Edits to a minibinder against a Caballeronia Clp protease subunit

The target was the ATP-dependent Clp protease proteolytic subunit from Caballeronia.

Target sequence: MGDLFLNYQAPINEPSINNLHTLLTIVLTRPTPPTSITVLMNSLGGQVHAGVASYSFIKALPAPINFINVGNVDSIASIVFLAGAKRIAVPSATFYLHSSNRTFNGPQGIAAVEEALSSLRSDNERMATIIAQETLIEKTNIGGIFLHGRTMNADEAKTHGLIHEIRALAMPSGSEVMQVAAAY

Starting binder sequence: MKKLSKKQREKMRRLQLRFFKDNYGKEPDEEVKRKVDEVLDEFDVDDDEKVNKAYDKFEELFKKLT

Backbone model:
């Protein structure tokens, strides 16, 4: 038994995240579970609700889950990534943090606009709370990051506590590798 | 010269103790806590590069304690 890698290259949406959680649940209930479980992540983000729920679920799992940013971890994908017990980025990886947004289609009355504003503020607050809990970034500084967006390379991410280590990706001989089915 | 504030130091301490628990599978006892405090005291972390070096030092320490 050895290292298991789960390859997650997908947006953060309910079906892709469900596929990841399904594989994690199956692997953790094997008679002989792997000695380490690492999610390889490349994701431009997606749905805030799916990402926050995924963070909560992965944090609650009875074994540590590691994450490696293998390319891009952007937006709500960074929140899922922050559930990692050990967080790694390859030297060329980037993180992009920005606020949630909403698309409006067709006419909107004042009540719908007020609900949208309330929802966006709630989403930003949840993301900011998790970032402040898991990294060295202070909550009072996150407002500015969200207003303008912030791209970080691997060195900056380590300085801010988004990752613990910068390391080239290596999957040793004998490692088990699973592809997480992506949905778009 | 920019030093970590008292608040930033306590945050780094909390994060390092949680990292230990999560990655080494046991609650930090008083010896682990004392060693973390020693690393924090040895590093006058006053800029982003020194914070990065402190993370590396903690990992070396935790490998020795386990």
């Amino acid at each position: 038994m050895g290292d298991l890698f789960l390859n997650y290259q997908a947006p953060i949406n309910e079906p892709s995240i469900n596929n990841l959680h399904t594989l994690l649940t199956i692997v953790l209930t094997r008679p002989t579970p792997p000695t380490s479980i690492t999610v390889l992540m490349n994701s431009l983000g997606g749905q805030v609700h799916a990402g926050v729920a995924s963070y909560s679920f992965i944090k609650a799992l009875p074994a540590p889950i590691n994450f490696i940013n293998v390319g891009n971890v952007d937006s709500i994908a960074s929140i899922v990534f922050l559930a990692g017990a050990k967080r790694i980025a390859v030297p060329s990886a980037t993180f992009y943090l920005h606020s949630s947004n909403r698309t409006f289609n067709g006419p909107q009355g004042i009540a719908a606009v007020e609900e949208a504003l309330s929802s966006l503020r709630s989403d930003n607050e949840r993301m900011a709370t998790i970032i402040a809990q898991e990294t060295l970034i202070e909550k009072t500084n996150i407002g500015g990051i969200f207003l303008h967006g912030r791209t970080m390379n691997a060195d900056e991410a380590k300085t801010h506590g988004l990752i613990h280590e910068i390391r080239a990706l290596a999957m040793p001989s004998g490692s088990e590798v699973m592809q997480v089915a992506a949905a778009y | 010269m920019k030093k970590l504030s008292k608040k930033q130091r306590e945050k780094m301490r909390r994060l390092q103790l949680r990292f230990f628990k999560d990655n080494y599978g046991k609650e930090p006892d008083e010896e682990v806590k004392r060693k973390v405090d020693e690393v924090l005291d040895e590093f006058d972390v006053d800029d982003d590069e020194k914070v990065n070096k402190a993370y590396d030092k903690f990992e070396e320490l935790f490998k020795k304690l386990t």

All structures were predicted, and the binding outcomes were computed from them rather than measured.

1. The first candidate carried K7L, K11I and R18I in binder helix 1. K7 and K11 had formed salt bridges with target E138, and K11 had hydrogen-bonded to the target backbone at A132, T135 and I137. R18 had paired with target E134. Judged against the baseline, the starting design, the edits conferred diminished predicted binding. No reliable pose emerged, probably because aliphatic side chains cannot supply these polar interactions.

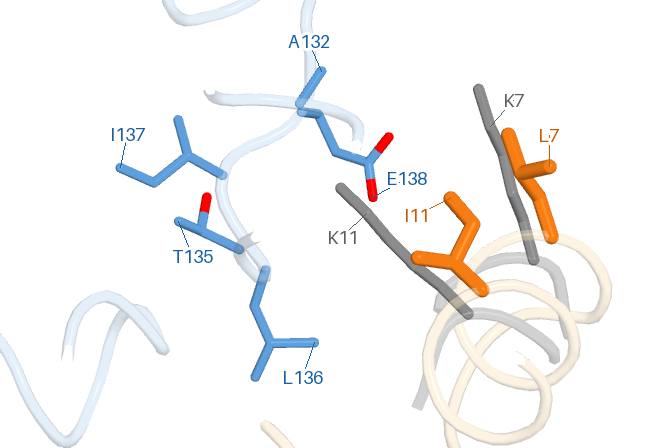
K11I and K7L laid onto the earlier pose near target A132 and T135 to E138, with old side chains gray, new ones orange and target residues blue. Only one of the repeated predictions is pictured each time, with dashes for its possible hydrogen bonds; some don't hold up in repeat predictions, and the text doesn't count them.

2. L15M and N52H changed a binder leucine that lay against target E134 and T135, and a helix 3 asparagine that touched target K158. Here the edits lowered predicted binding. The binder could not be placed with confidence, so the cause remained unclear.

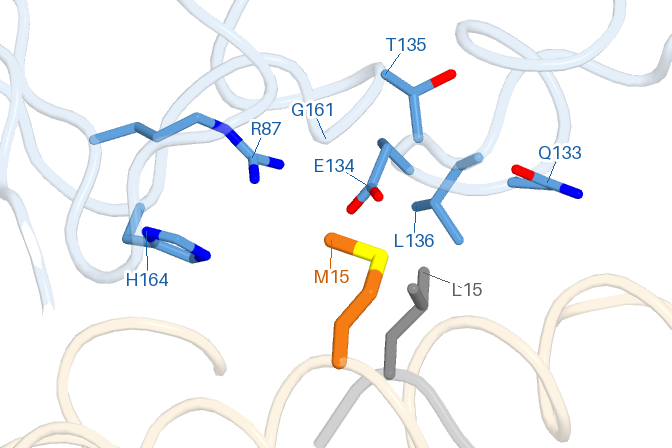
L15M beside target E134, T135 and L136.

3. K11S, N23W and D48H replaced the binder's backbone-binding lysine, an asparagine bonded to the backbone of target A85, and an aspartate resting on target T159. The predicted affinity trailed that of the baseline. The pose was uncertain; serine may be too short to replace lysine, although its effect was not isolated.

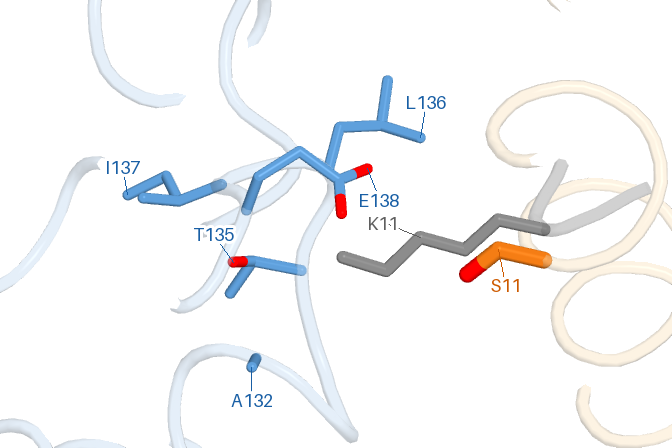
K11S laid onto the earlier pose near target A132, T135, I137 and E138.

4. R18Q and N23Q put glutamines in binder helix 1. R18 had engaged target E134 and the Q133 backbone, and N23 the target A85 backbone. Relative to the baseline, the pair weakened modelled binding. No dependable pose was found, perhaps because one edit removed a charge and the other moved an amide out of position.

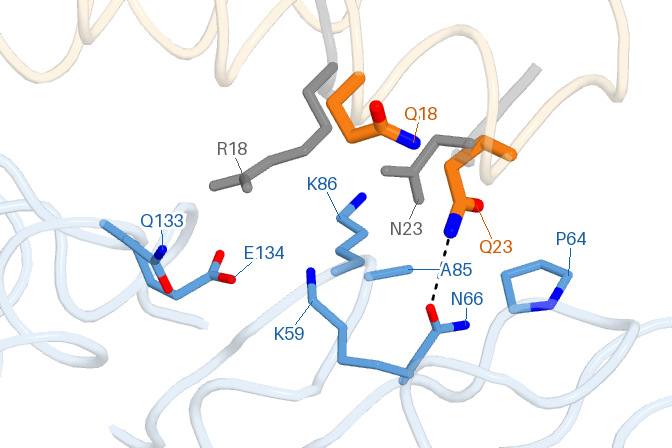
N23Q and R18Q with target K59, A85, Q133 and E134.

5. L15F and N23S enlarged the binder side chain against target E134 and T135 and shortened the one bonded to target A85. Here computed binding fell, and the starting design remained the baseline. The placement was unresolved, leaving both an ill-fitting ring and a lost hydrogen bond as possible causes.

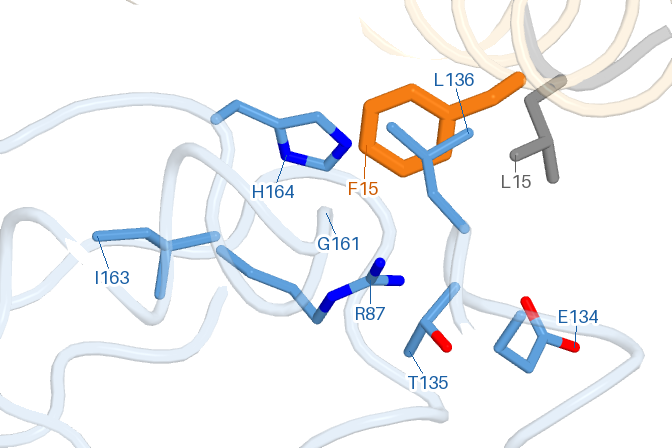
L15F among target E134, T135, L136 and H164.

6. F19Y and N52H altered the binder ring lying on target K86 and H164 and the asparagine beside target K158. The predicted affinity exceeded that of the baseline, and both edits were kept. Y19 retained the ring's contacts, while H52 lay against target D155 and K158 and hydrogen-bonded to T159 and the D155 backbone. Binder E59 also no longer sat near the like charge of target E165. The histidine's bonds plausibly helped, though N52H had not sufficed alongside L15M.

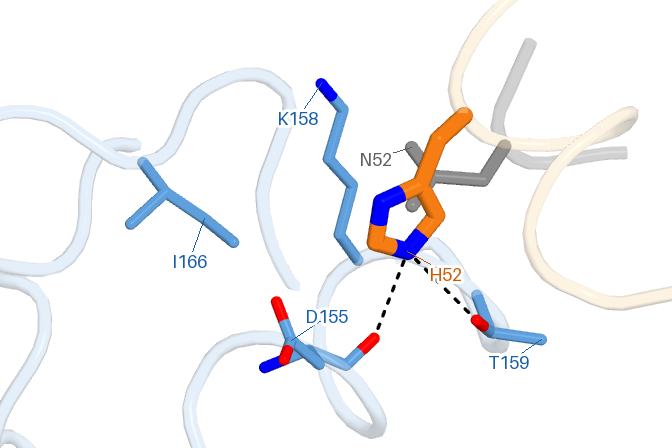
N52H with target D155, K158 and T159.

7. Y55N and K57I lay in binder helix 3, where Y55 now rested on target K158 and K57 had no lasting target contact. Judged against the baseline, they conferred improved predicted binding and were carried forward. N55 hydrogen-bonded to the backbone of target I163 and touched H164; I57 made no consistent contact. Binder R14 gained a bond to the target Q133 backbone and binder D22 met target A85, while some packing elsewhere was lost. The smaller residue at 55 may have let the helices settle differently.

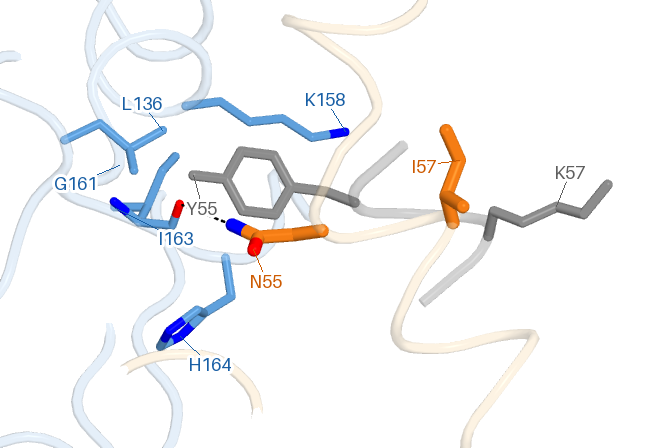
Y55N and K57I with target K158, I163 and H164.

8. K11N and V51N replaced the binder lysine holding target E138 and the nearby backbone, and a valine that grazed target T159. Here predicted binding dropped sharply. No trustworthy pose remained. Asparagine lacks lysine's reach and charge, a likely cause, although V51N may have contributed.

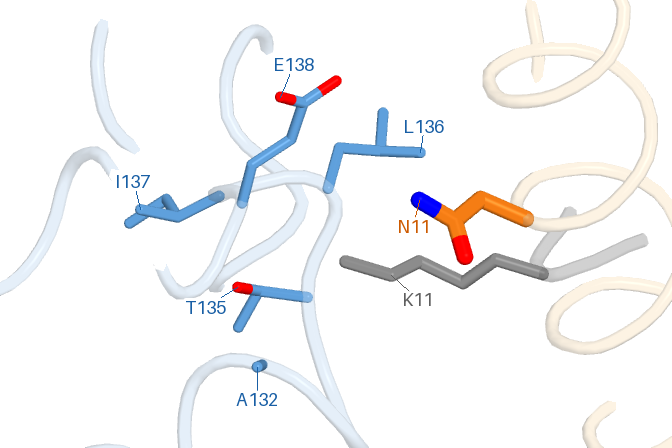
K11N with target A132, T135, I137 and E138.

9. D48P changed a residue in binder helix 3 that no longer touched the target consistently. The expected affinity surpassed that of the baseline, and the edit was retained. No new contact explained the gain; proline may have steadied the beginning of the helix.

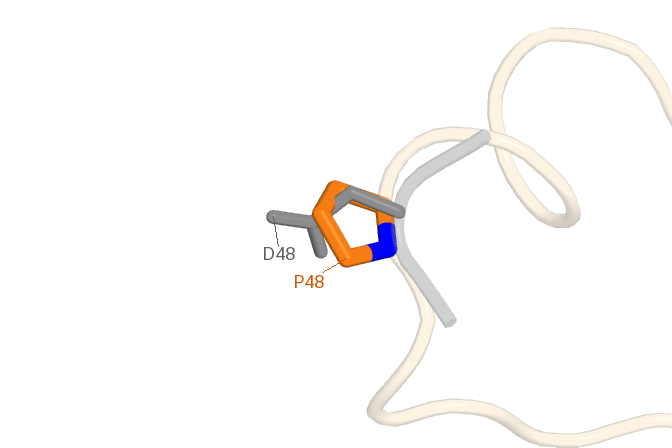
D48P, with no target residue close enough to draw.

10. Q8T, L15F and N23I altered binder residues that had, respectively, brushed target E138, leaned on E134 and bonded to the A85 backbone. Compared with the baseline, they greatly diminished modelled binding. F15 contacted target T135, L136, G161 and H164, I23 touched target A85 and K86 without the hydrogen bond, and T8 had no stable partner. Binder K11 lost its bonds to target T135 and I137, suggesting that the added packing came at the expense of more valuable polar contacts.

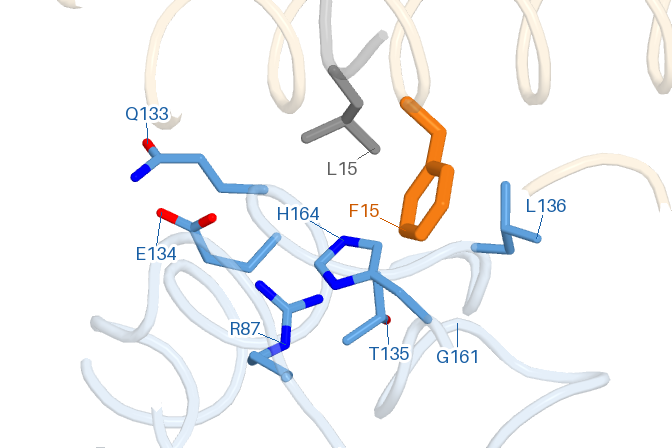
L15F with target T135, L136, G161 and H164.

11. Y19W, N55Y and D56W introduced larger aromatics into the binder. Y19 had lain on target K86 and H164, N55 had bonded to target I163, and D56 had paired with target K158. Here the edits lowered computed binding severely. The complex was poorly defined, possibly through crowding and the loss of polar contacts.

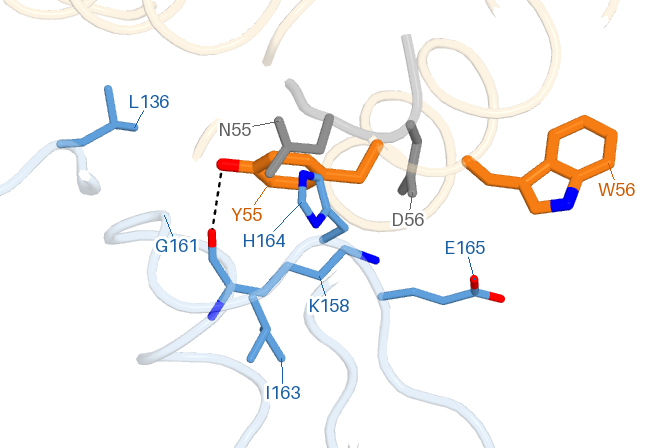
N55Y and D56W with target K158, I163 and H164.

12. Y19F and K21R removed the hydroxyl from the binder ring on target K86 and H164 and changed a lysine with no regular partner. The predicted affinity fell below that of the baseline. F19 kept the ring contacts and R21 gained none, but binder M12 left target L136 and binder E59 again approached target E165. This echoed candidate 6 in reverse, hinting that tyrosine favored a better seating.

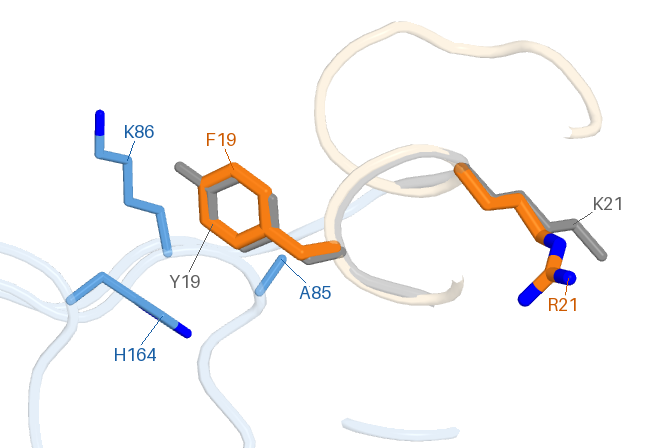
Y19F and K21R with target A85, K86 and H164.

13. P48D and H52E replaced the binder's noncontacting proline and the histidine engaging target D155, K158 and T159. Judged against the baseline, they reduced predicted binding. E52 only skimmed target T159 and D48 made no firm contact, although binder Y19 gained a hydrogen bond to target K86. Losing the histidine's contacts and undoing the favorable proline probably both mattered.

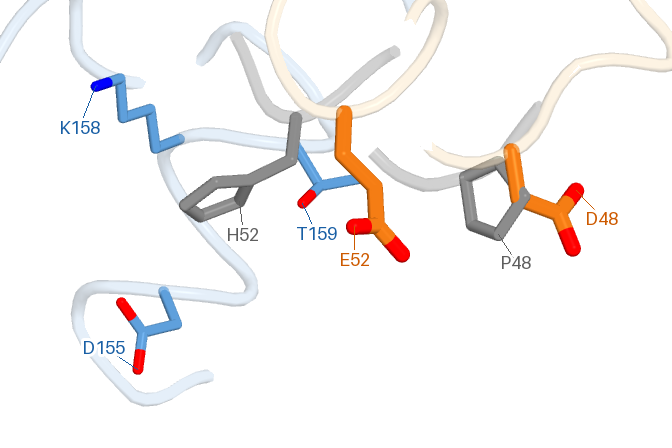
H52E and P48D with target D155, K158 and T159.

14. D22S shortened the binder helix 1 residue that sat against target A85. Here modelled binding fell steeply. S22 made only glancing contact with target P64 and A85, and binder H52 lost its packing against target K158. The aspartate may have helped seat both helices, though these small changes only partly explained so large a drop.

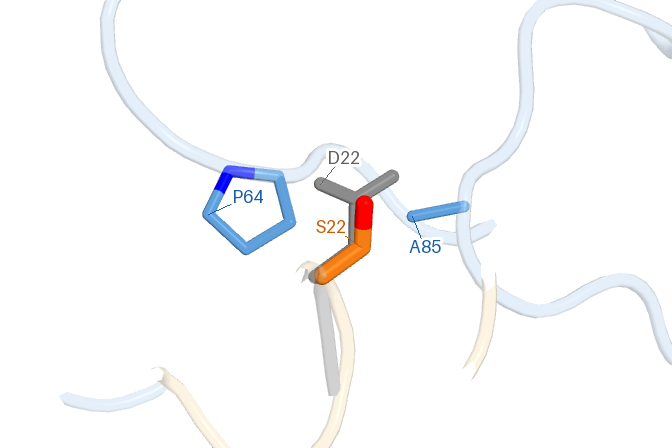
D22S with target P64 and A85.

15. R18F replaced the binder arginine lying near the like charge of target K59. The predicted affinity trailed that of the baseline by a wide margin. No credible pose was obtained. Any relief of repulsion was apparently outweighed by placing a nonpolar ring near charged target K59 and E134.

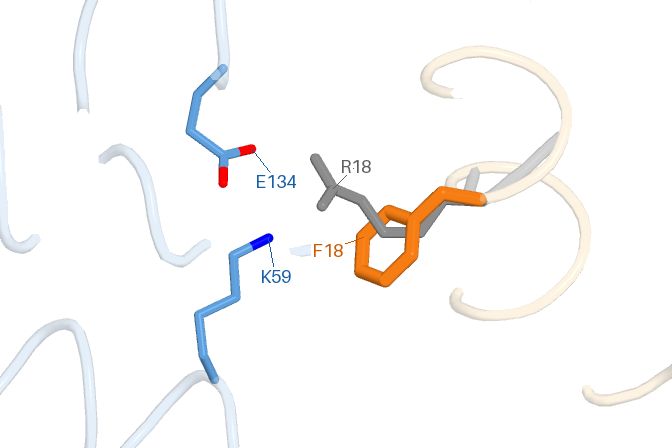
R18F laid onto the earlier pose near target K59 and E134.

16. E42K in binder helix 2, V45L in the following loop and K50Q in helix 3 changed residues without persistent target contacts. Against the baseline, they conferred improved computed binding, and all were kept. The new residues did not engage the target either, so the benefit was presumably indirect, perhaps through the binder's fold.

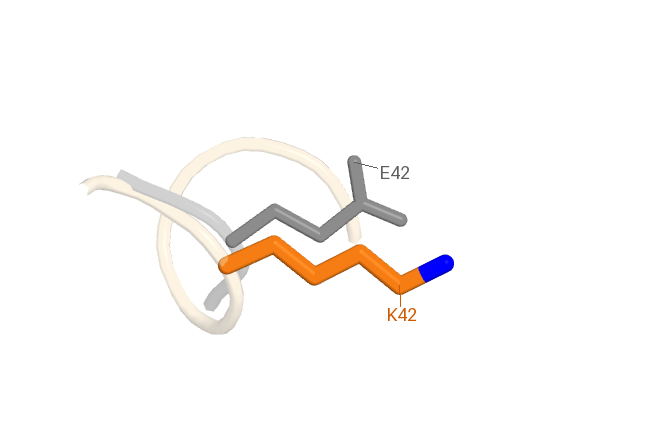
E42K, with no target residue near enough to show.

17. K11R, N55Y and I57K changed the binder lysine bonded to target A132, T135, I137 and E138, the asparagine bonded to target I163, and a noncontacting isoleucine. Here the edits lowered predicted binding. R11 kept only the bond to target A132 and lay against L136 and E138 without a salt bridge. Y55 returned to target K158, and K57 stayed unengaged. Arginine's broad head may fit the site poorly, but reversing candidate 7 could also explain the loss.

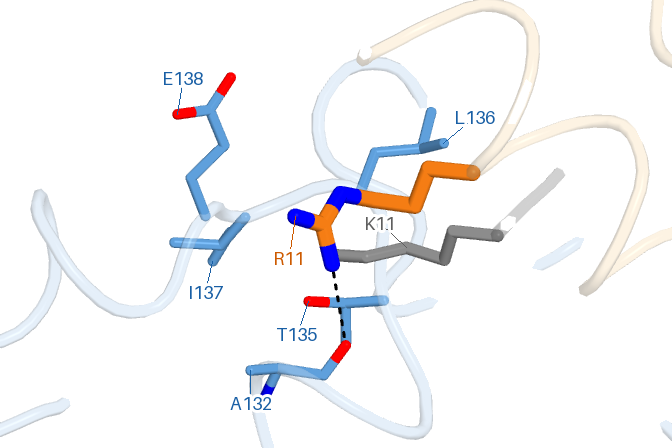
K11R with target A132, L136 and E138.

18. R18K changed the binder arginine that paired with target E134 near K59. The expected affinity fell short of the baseline's. K18 stayed near target K59 but lost the salt bridge, and binder M12 parted from target L136. Lysine seemingly kept the repulsion without the reach to offset it.

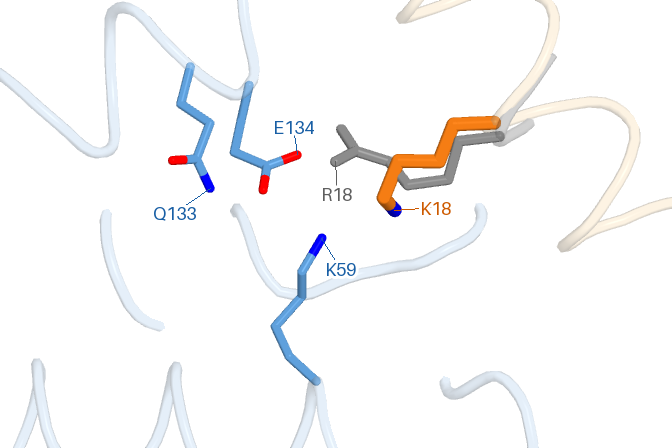
R18K with target K59, Q133 and E134.

The best design was candidate 16, carrying F19Y, E42K, V45L, D48P, K50Q, N52H, Y55N and K57I. Its interface was confidently modelled, and its predicted binding far exceeded that of the start.

Final sequence: MKKLSKKQREKMRRLQLRYFKDNYGKEPDEEVKRKVDEVLDKFDLDDPEQVHKANDIFEELFKKLT

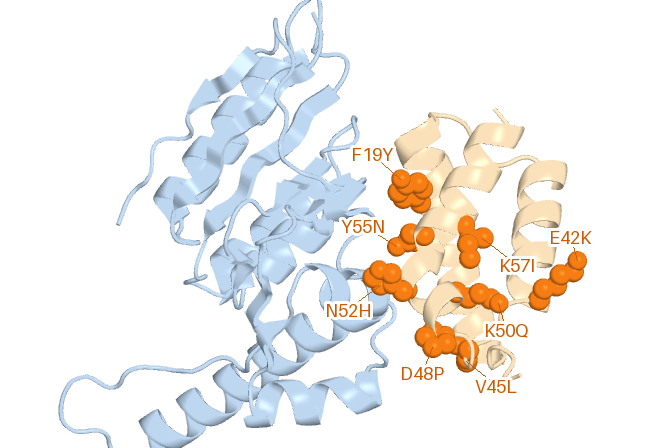
The final complex, with the target pale blue, the binder pale orange and side chains that differ from the start as orange spheres.

The predictions favored a largely polar interface with side chains reaching the target backbone. In binder helix 1, they favored lysine at 11 for target E138 and the A132, T135 and I137 backbone, arginine at 18 for target E134, tyrosine at 19 against target H164, and aspartate at 22 and asparagine at 23 for target A85. Binder M12, R14 and L15 added contacts with target L136, Q133 and E134, respectively. In helix 3, they favored histidine at 52 for target D155, K158 and T159 and asparagine at 55 for the target I163 backbone, with acids at 56 and 59 facing target K158 and K86. Proline at 48 and the combined edits at 42, 45 and 50 helped without direct contact. The clearest changes to avoid were replacing binder R18 and shortening D22. Candidates that replaced K11 or N23, or put bulkier residues at 15, 55 or 56, also fared worse, although those edits were only tried in combination.